A nanobody against a YozE SAM-like domain

Let's begin with a tyrosine. It sits in a helix near the C-terminus of our target, a YozE SAM-like domain-containing protein from Aerococcus, and our starting nanobody surrounds it with both loop and framework residues. Every structure and binding outcome here is computed, with none measured.

Here is the target: MSLSFYRYVERFRGRGSLESDQKEAFADLVYRDLDFPRDSKEFDEISRYIEGHSDYADYISCFDDLWQAYDYEQG

And here is the starting nanobody: QVQLVETGGGLVQAGGSLRLSCVASGGTDLIKITGWFRQAPGKERDFVAGIIIKNGHTYYQDSVKGRFTISRDNAKNTVYLQMNSLKPEDTAVYYCKALVPLSYYSSSFYSVWGRGTLVTVSS

A model of the two together, with the target as the first chain:
């Protein structure tokens, strides 16, 4: 069962959660970002993308947590 | 290094409850996530639930949301899975799994697995 990171994050998209839920906000940003590497399963590719795009600056800690959860779930 | 031991499995009727425990020993300060997978006969291991140790954030497979609750007791190095409203399809061997970095600052991780505890839910 191997999902791309994009597909994993999709599960956290806006479902009426409070704004303080950074997972939901990050997932909604990723969904709207048409340039996001949607097929990628590679940390280095996604990490470089996120570090290179200022829209994600407030979500670095959230990304790290979600990547760890994604890696945990896949393995 | 890190070792995990599961307890709490058994036979229970549908609609019943069980609480699984996963006790970690060894280099437990490094564990990033602890959680549960399950494997029914003839199937792959499937994710059930996980908890990020440092901040307590929880993650659940959709099929168990609202029925299962994962929690931690850091003083006892223990993670619990409270399973309520059990169904026959929850029958599986439940494995505790920990995600551990290769070193303190490493971005590479390895998995530690327990040996599993059997949960059987009869109709």
């Amino acid at each position: 069962m191997s999902l791309s990171f994009y597909r994993y994050v999709e599960r956290f998209r806006g479902r009426g959660s409070l704004e303080s839920d950074q997972k939901e906000a990050f997932a909604d940003l990723v969904y709207r970002d048409l340039d996001f590497p949607r097929d990628s399963k590679e940390f280095d590719e996604i990490s470089r993308y996120i570090e290179g795009h200022s829209d994600y600056a407030d979500y670095i800690s959230c990304f790290d947590d979600l990547w760890q959860a994604y890696d945990y779930e896949q393995g | 290094q890190v070792q995990l031991v599961e307890t709490g499995g058994g036979l229970v009727q549908a609609g019943g409850s069980l609480r699984l425990s996963c006790v970690a020993s060894g280099g437990t300060d490094l564990i990033k996530i602890t959680g549960w997978f399950r494997q029914a006969p003839g199937k792959e291991r499937d994710f059930v639930a996980g908890i990020i140790i440092k901040n307590g954030h929880t993650y659940y497979q959709d099929s168990v949301k609202g029925r299962f609750t994962i929690s931690r007791d850091n003083a006892k190095n223990t993670v619990y899975l409270q399973m309520n409203s059990l169904k026959p399809e929850d029958t599986a061997v439940y494995y505790c799994k920990a995600l551990v970095p290769l070193s303190y600052y490493s971005s590479s991780f390895y998995s530690v697995w327990g040996r599993g505890t059997l949960v059987t839910v009869s109709s």

We number sequentially along each chain, without an antibody scheme. That tyrosine is the target's Tyr72. The binder's Ile33, Phe37, Phe47, Lys97 and Leu99 lie against it, while Gly35, Trp36 and Lys97 make hydrogen bonds to it involving backbone atoms. Nearby, CDR2 meets the target's Asp65 and Phe12. Each mutant is made from, and compared with, the best design so far, which we call the parent.

We start in CDR3, with methionine in place of Lys97. This variant is predicted to lose a great deal of affinity. The lysine both rests against the target's Tyr72 and hydrogen bonds to its backbone, whereas the mutant has no reliable binding pose. Methionine has similar reach but no amino group, so the lost polar tip is a plausible cause.

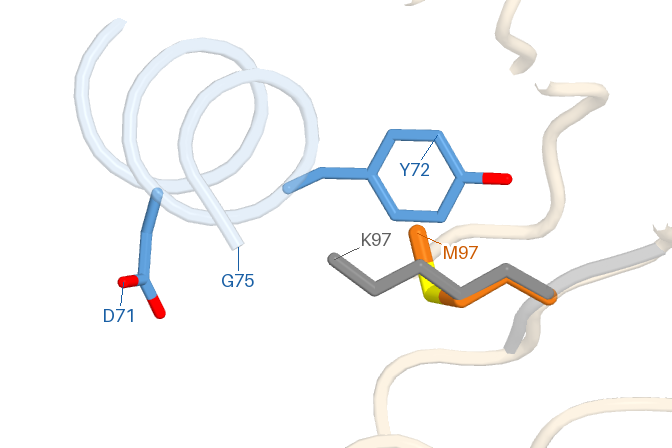
Methionine in place of Lys97, laid onto the parent's pose near Asp71, Tyr72 and Gly75, with the old side chain gray, the new one orange and target residues blue. Dashes in these pictures mark polar contacts in a single prediction; the description keeps to bonds found in a majority of the models.

Next come valine in place of Ile33 in CDR1 and asparagine in place of His57 in CDR2. This mutant should, by prediction, bind more tightly than the parent. The smaller valine lets go of the target's Ala69 but keeps Gln68 and Tyr72. The histidine only grazes the target's Asp65, while asparagine hydrogen bonds to it, a natural pairing of amide and carboxylate. We can't divide the credit, and both edits go into the new parent.

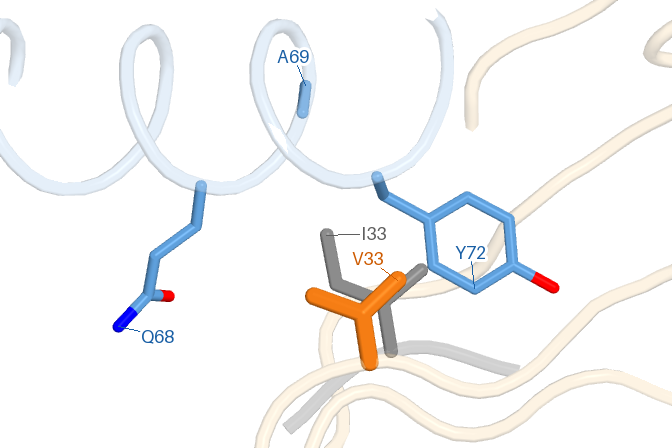
Valine in place of Ile33, with the target's Gln68, Ala69 and Tyr72.

With isoleucine in place of Thr58, also in CDR2, predicted affinity is lower than the parent's. Threonine just brushes the target's Lys23, isoleucine finds no lasting partner, and the binder's Val33 slips off the target's Gln68. Perhaps the loop shifts, but such a marginal contact explains little. We keep the parent.

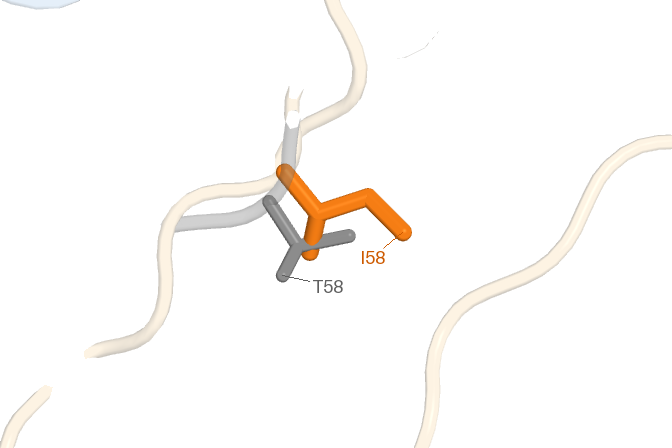
Isoleucine in place of Thr58, with no target residue near enough to draw.

Now take leucine in place of Val33 and isoleucine in place of Tyr59. The variant is expected to lose affinity. Leucine adds contact with the target's Ala69, and the binder's Leu99 picks up Gln68. But where the CDR2 tyrosine spans the target's Phe12 and Ala69, isoleucine reaches only Phe12. A broad ring may suit that stretch better, though either edit could be responsible. Neither is kept.

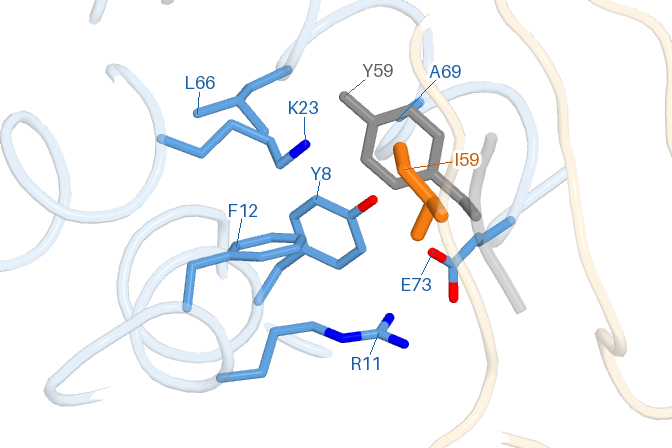
Isoleucine in place of Tyr59, among target residues including Phe12, Lys23 and Ala69.

In CDR3 we try tyrosine in place of Leu99 and tyrosine in place of Phe109. The modelled mutant should bind far less tightly than the parent. Leu99 ordinarily leans on the target's Tyr72, and Phe109 skims Gln68 and Asp71. With both edits, no dependable pose emerges. A ring at 99 might crowd Tyr72, but we can't separate that from the added hydroxyl at 109.

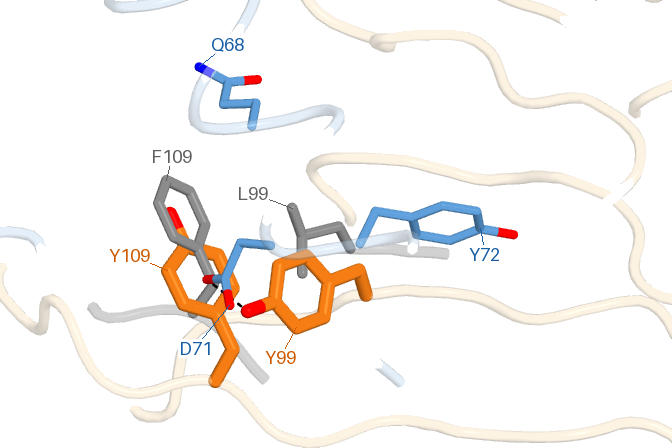
Tyrosine in place of both Leu99 and Phe109, with the target's Gln68, Asp71 and Tyr72.

For valine in place of Tyr59 with isoleucine in place of Leu99, computed affinity is much lower. The parent uses these positions to cover the target's Phe12, Ala69 and Tyr72, and the mutant cannot be placed with confidence. Both new side chains are greasy, but they branch close to the backbone, so shape and reach probably matter. The parent stands.

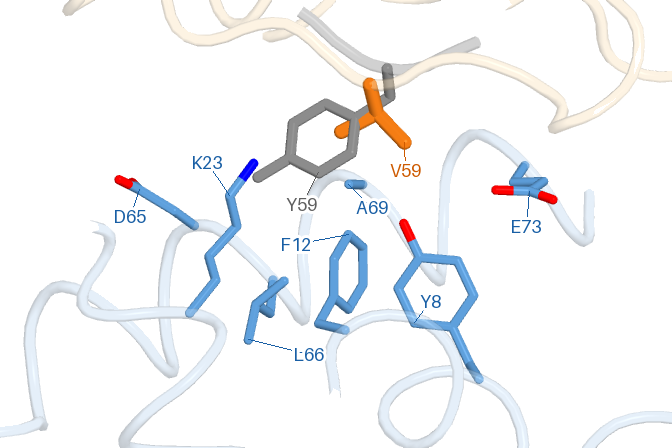
Valine in place of Tyr59, among target residues including Phe12, Lys23 and Ala69.

Then we have arginine in place of Lys32 in CDR1 and leucine in place of Ile52 in CDR2. This variant is predicted to gain affinity. Arginine, like lysine, only glances off the target's Gln68, and leucine sits against Asp65 as isoleucine does. The contacts don't explain the gain. Both edits are carried forward.

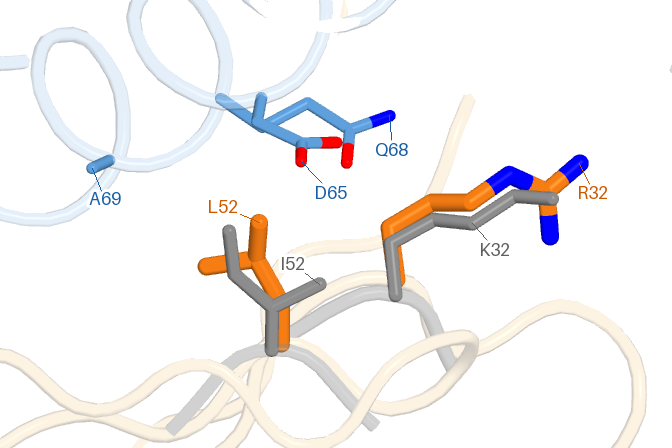
Leucine in place of Ile52 and arginine in place of Lys32, with the target's Asp65, Gln68 and Ala69.

Consider leucine in place of Val33 with tyrosine in place of Asn55. We expect this mutant to bind much less tightly than the parent. Val33 normally contacts the target's Gln68 and Tyr72, and Asn55 in CDR2 hydrogen bonds to Asp65, but here there is no trustworthy pose. Leucine at 33 has allowed a pose before, which casts some suspicion on trading a compact amide for a bulky ring. We drop both.

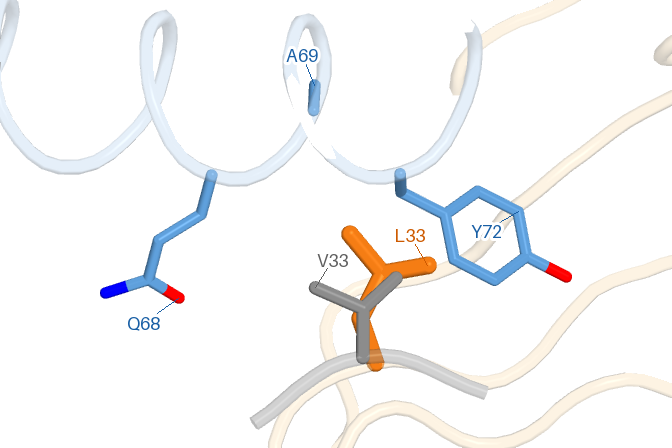
Leucine in place of Val33, with the target's Gln68, Ala69 and Tyr72.

With tryptophan in place of Gly35 and tyrosine in place of Phe109, predicted affinity falls far below the parent's. The CDR1 glycine makes a backbone hydrogen bond with the target's Tyr72, and Phe109 is only lightly in touch with Gln68 and Asp71. The mutant settles into no clear pose. An indole may not fit where there was only a hydrogen, although the tyrosine edit has now appeared twice without a pose and could share the blame.

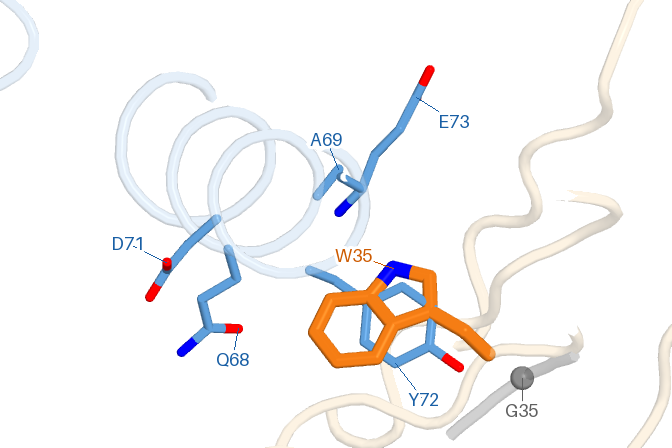
Tryptophan in place of Gly35, laid onto the parent's pose near target residues including Ala69, Tyr72 and Glu73.

Further along the chain, in CDR3, we put tryptophan in place of Ser107. The variant is predicted to gain a great deal of affinity. Serine contacts only the target's Phe43, while tryptophan lies across Phe43, Asp64, Trp67 and Gln68. The binder's Arg32 now rests on Gln68 and hydrogen bonds to it, and its Leu99 reaches Gln68 too. This single edit earns the credit, probably because a large flat ring covers the aromatic patch and steadies the neighbouring contacts. This is our new parent.

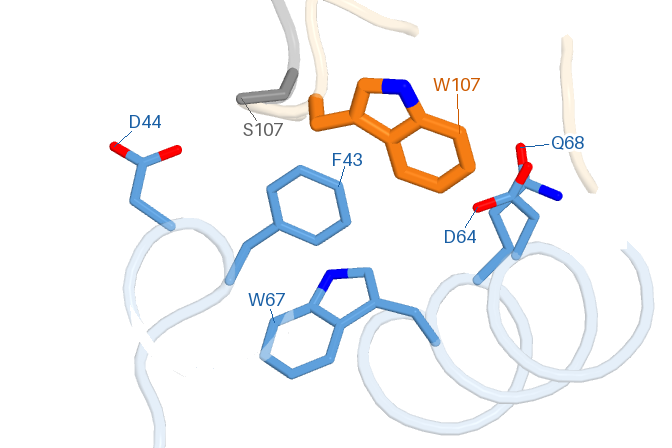
Tryptophan in place of Ser107, with target residues including Phe43, Asp64, Trp67 and Gln68.

Next is isoleucine in place of Val33 with arginine in place of Trp107. By calculation, it should bind far less tightly than the parent. Isoleucine keeps valine's contacts with the target's Gln68 and Tyr72. Arginine holds on to Phe43 alone, and the binder's Arg32 and Leu99 both let go of Gln68. The lost contacts point toward position 107, and the parent stays.

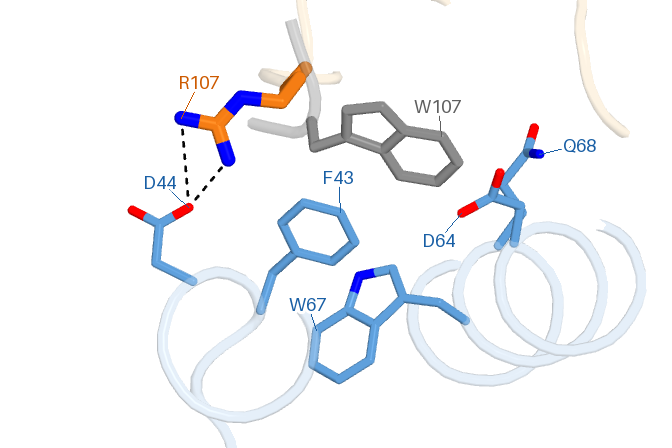
Arginine in place of Trp107, with target residues including Phe43, Asp64, Trp67 and Gln68.

For arginine in place of Trp107 with glycine in place of Phe109, modelled affinity is much lower than the parent's. Trp107 covers the target's aromatic patch, and Phe109 by now rests on its Asp71. Without either ring, no convincing pose appears. Glycine may also loosen CDR3, though we can't isolate its effect.

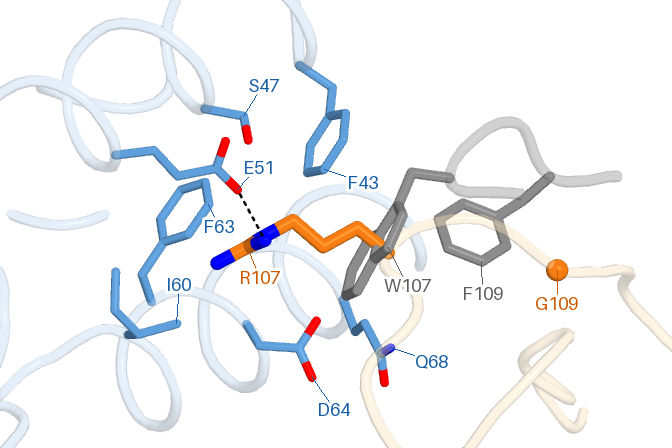
Arginine in place of Trp107 and glycine in place of Phe109, with target residues including Phe43, Asp64 and Gln68.

Now we put lysine in place of Arg32 and serine in place of Trp107, restoring both starting residues. The variant is expected to lose affinity heavily. Serine retains just the target's Phe43, lysine lacks arginine's hydrogen bond and close fit with Gln68, and the binder's Leu99 leaves Gln68 as well. A new salt bridge from the binder's Lys54 to the target's Asp65 apparently can't compensate. Neither edit stays.

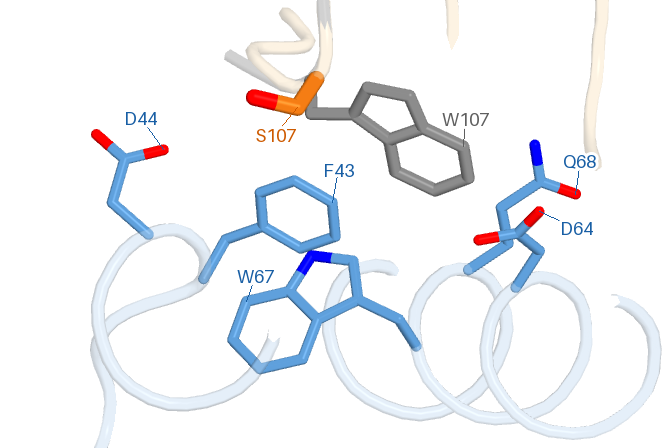
Serine in place of Trp107, with target residues including Phe43, Asp64, Trp67 and Gln68.

Take leucine in place of Val33 with tryptophan in place of Lys97. This mutant should bind much less tightly than the parent, according to the prediction. Both original residues contact the target's Tyr72, and with them replaced the pose is uncertain. Tryptophan, like methionine, lacks lysine's amino tip, which may link the two results, although leucine could contribute here.

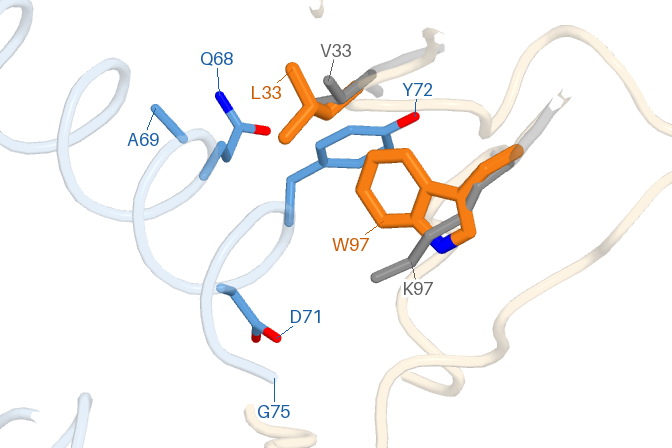
Tryptophan in place of Lys97 and leucine in place of Val33, laid onto the parent's pose near target residues including Gln68, Asp71 and Tyr72.

With arginine in place of Thr34 in CDR1 and arginine in place of Trp107, computed affinity is far lower. Position 34 grazes the target's Tyr72 either way. Arg107 keeps Phe43 and forms salt bridges with the target's Glu51 and Asp64, while the binder's Lys54 pairs with Asp65 and its Leu52 gains Ala69. Yet the target's Trp67 is uncovered, and Gln68 loses the binder's positions 32, 99 and 107. Charge pairing on a wet surface seems a poor trade for that packing, and we keep the parent.

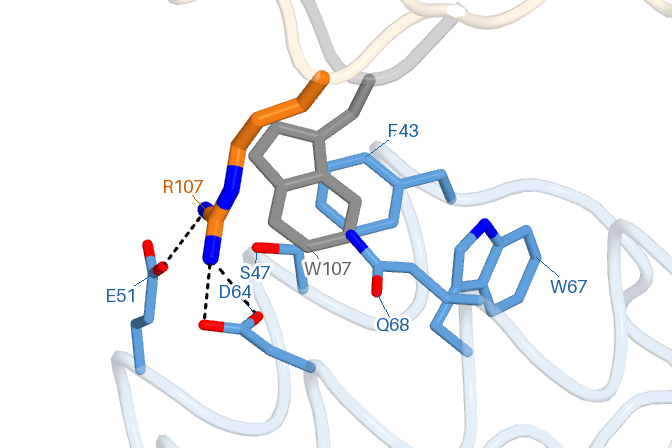
Arginine in place of Trp107, with target residues including Phe43, Glu51, Asp64 and Trp67.

Here is arginine in place of Trp107 on its own. The variant is predicted to lose affinity by a wide margin. Of tryptophan's target partners only Phe43 remains, and the binder's Arg32 and Leu99 again release Gln68, while its Lys54 bridges to Asp65. So this edit is enough for a large predicted loss. Arginine is long, but it appears unable to stand in for the ring.

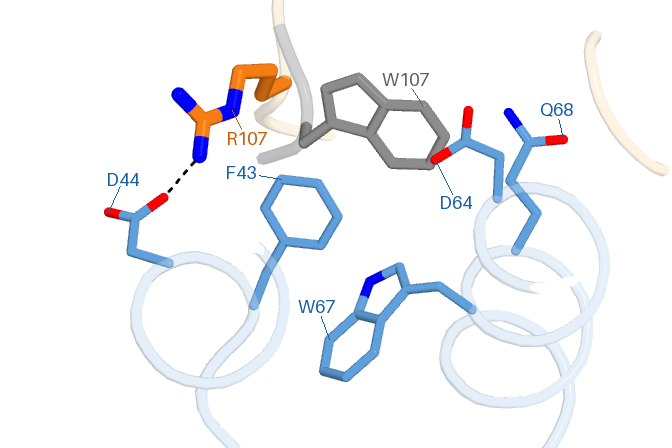
Arginine in place of Trp107, with target residues including Phe43, Asp64, Trp67 and Gln68.

The best design overall is the mutant that introduced Trp107, and it also carries Arg32, Val33, Leu52 and Asn57. Its interface is modelled with confidence, and its predicted binding is far better than that of the start.

Here is its sequence: QVQLVETGGGLVQAGGSLRLSCVASGGTDLIRVTGWFRQAPGKERDFVAGILIKNGNTYYQDSVKGRFTISRDNAKNTVYLQMNSLKPEDTAVYYCKALVPLSYYSWSFYSVWGRGTLVTVSS

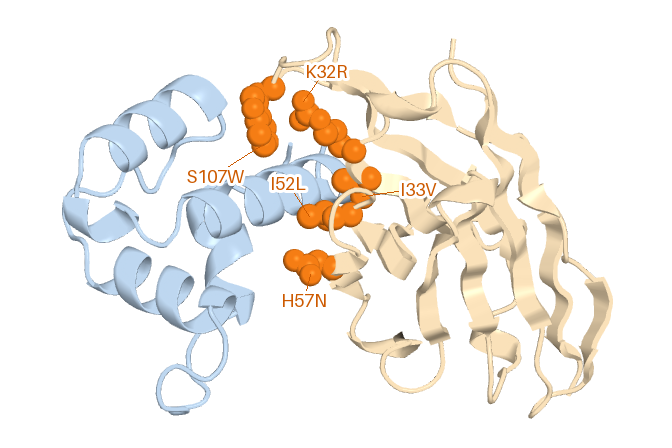
The whole final complex, with the target pale blue, the binder pale orange and side chains that differ from the start as orange spheres.

So what does this target want? The predictions favor keeping its Tyr72 enclosed by the binder's Val33, Phe37, Phe47 and Leu99, with backbone hydrogen bonds at Gly35 and Trp36 and a lysine at 97. They favor a large aromatic at 107, tryptophan among those tried, over the target's Phe43, Asp64, Trp67 and Gln68, with the binder's Arg32 bonding to Gln68. In CDR2, the favored design offers the target's Asp65 compact amides at 55 and 57 and a leucine at 52, and lays Tyr59 across Phe12 and Ala69. Its Phe109 rests on the target's Asp71.

The predictions disfavor serine or arginine at 107, methionine at 97 and isoleucine at 58. More tentatively, since these edits come only in pairs, they argue against bulk at 35, 55 or 97, smaller side chains at 59, and replacing Leu99 or Phe109. Acidic as this surface is, they favor well-fitted rings and hydrogen bonds over extra salt bridges.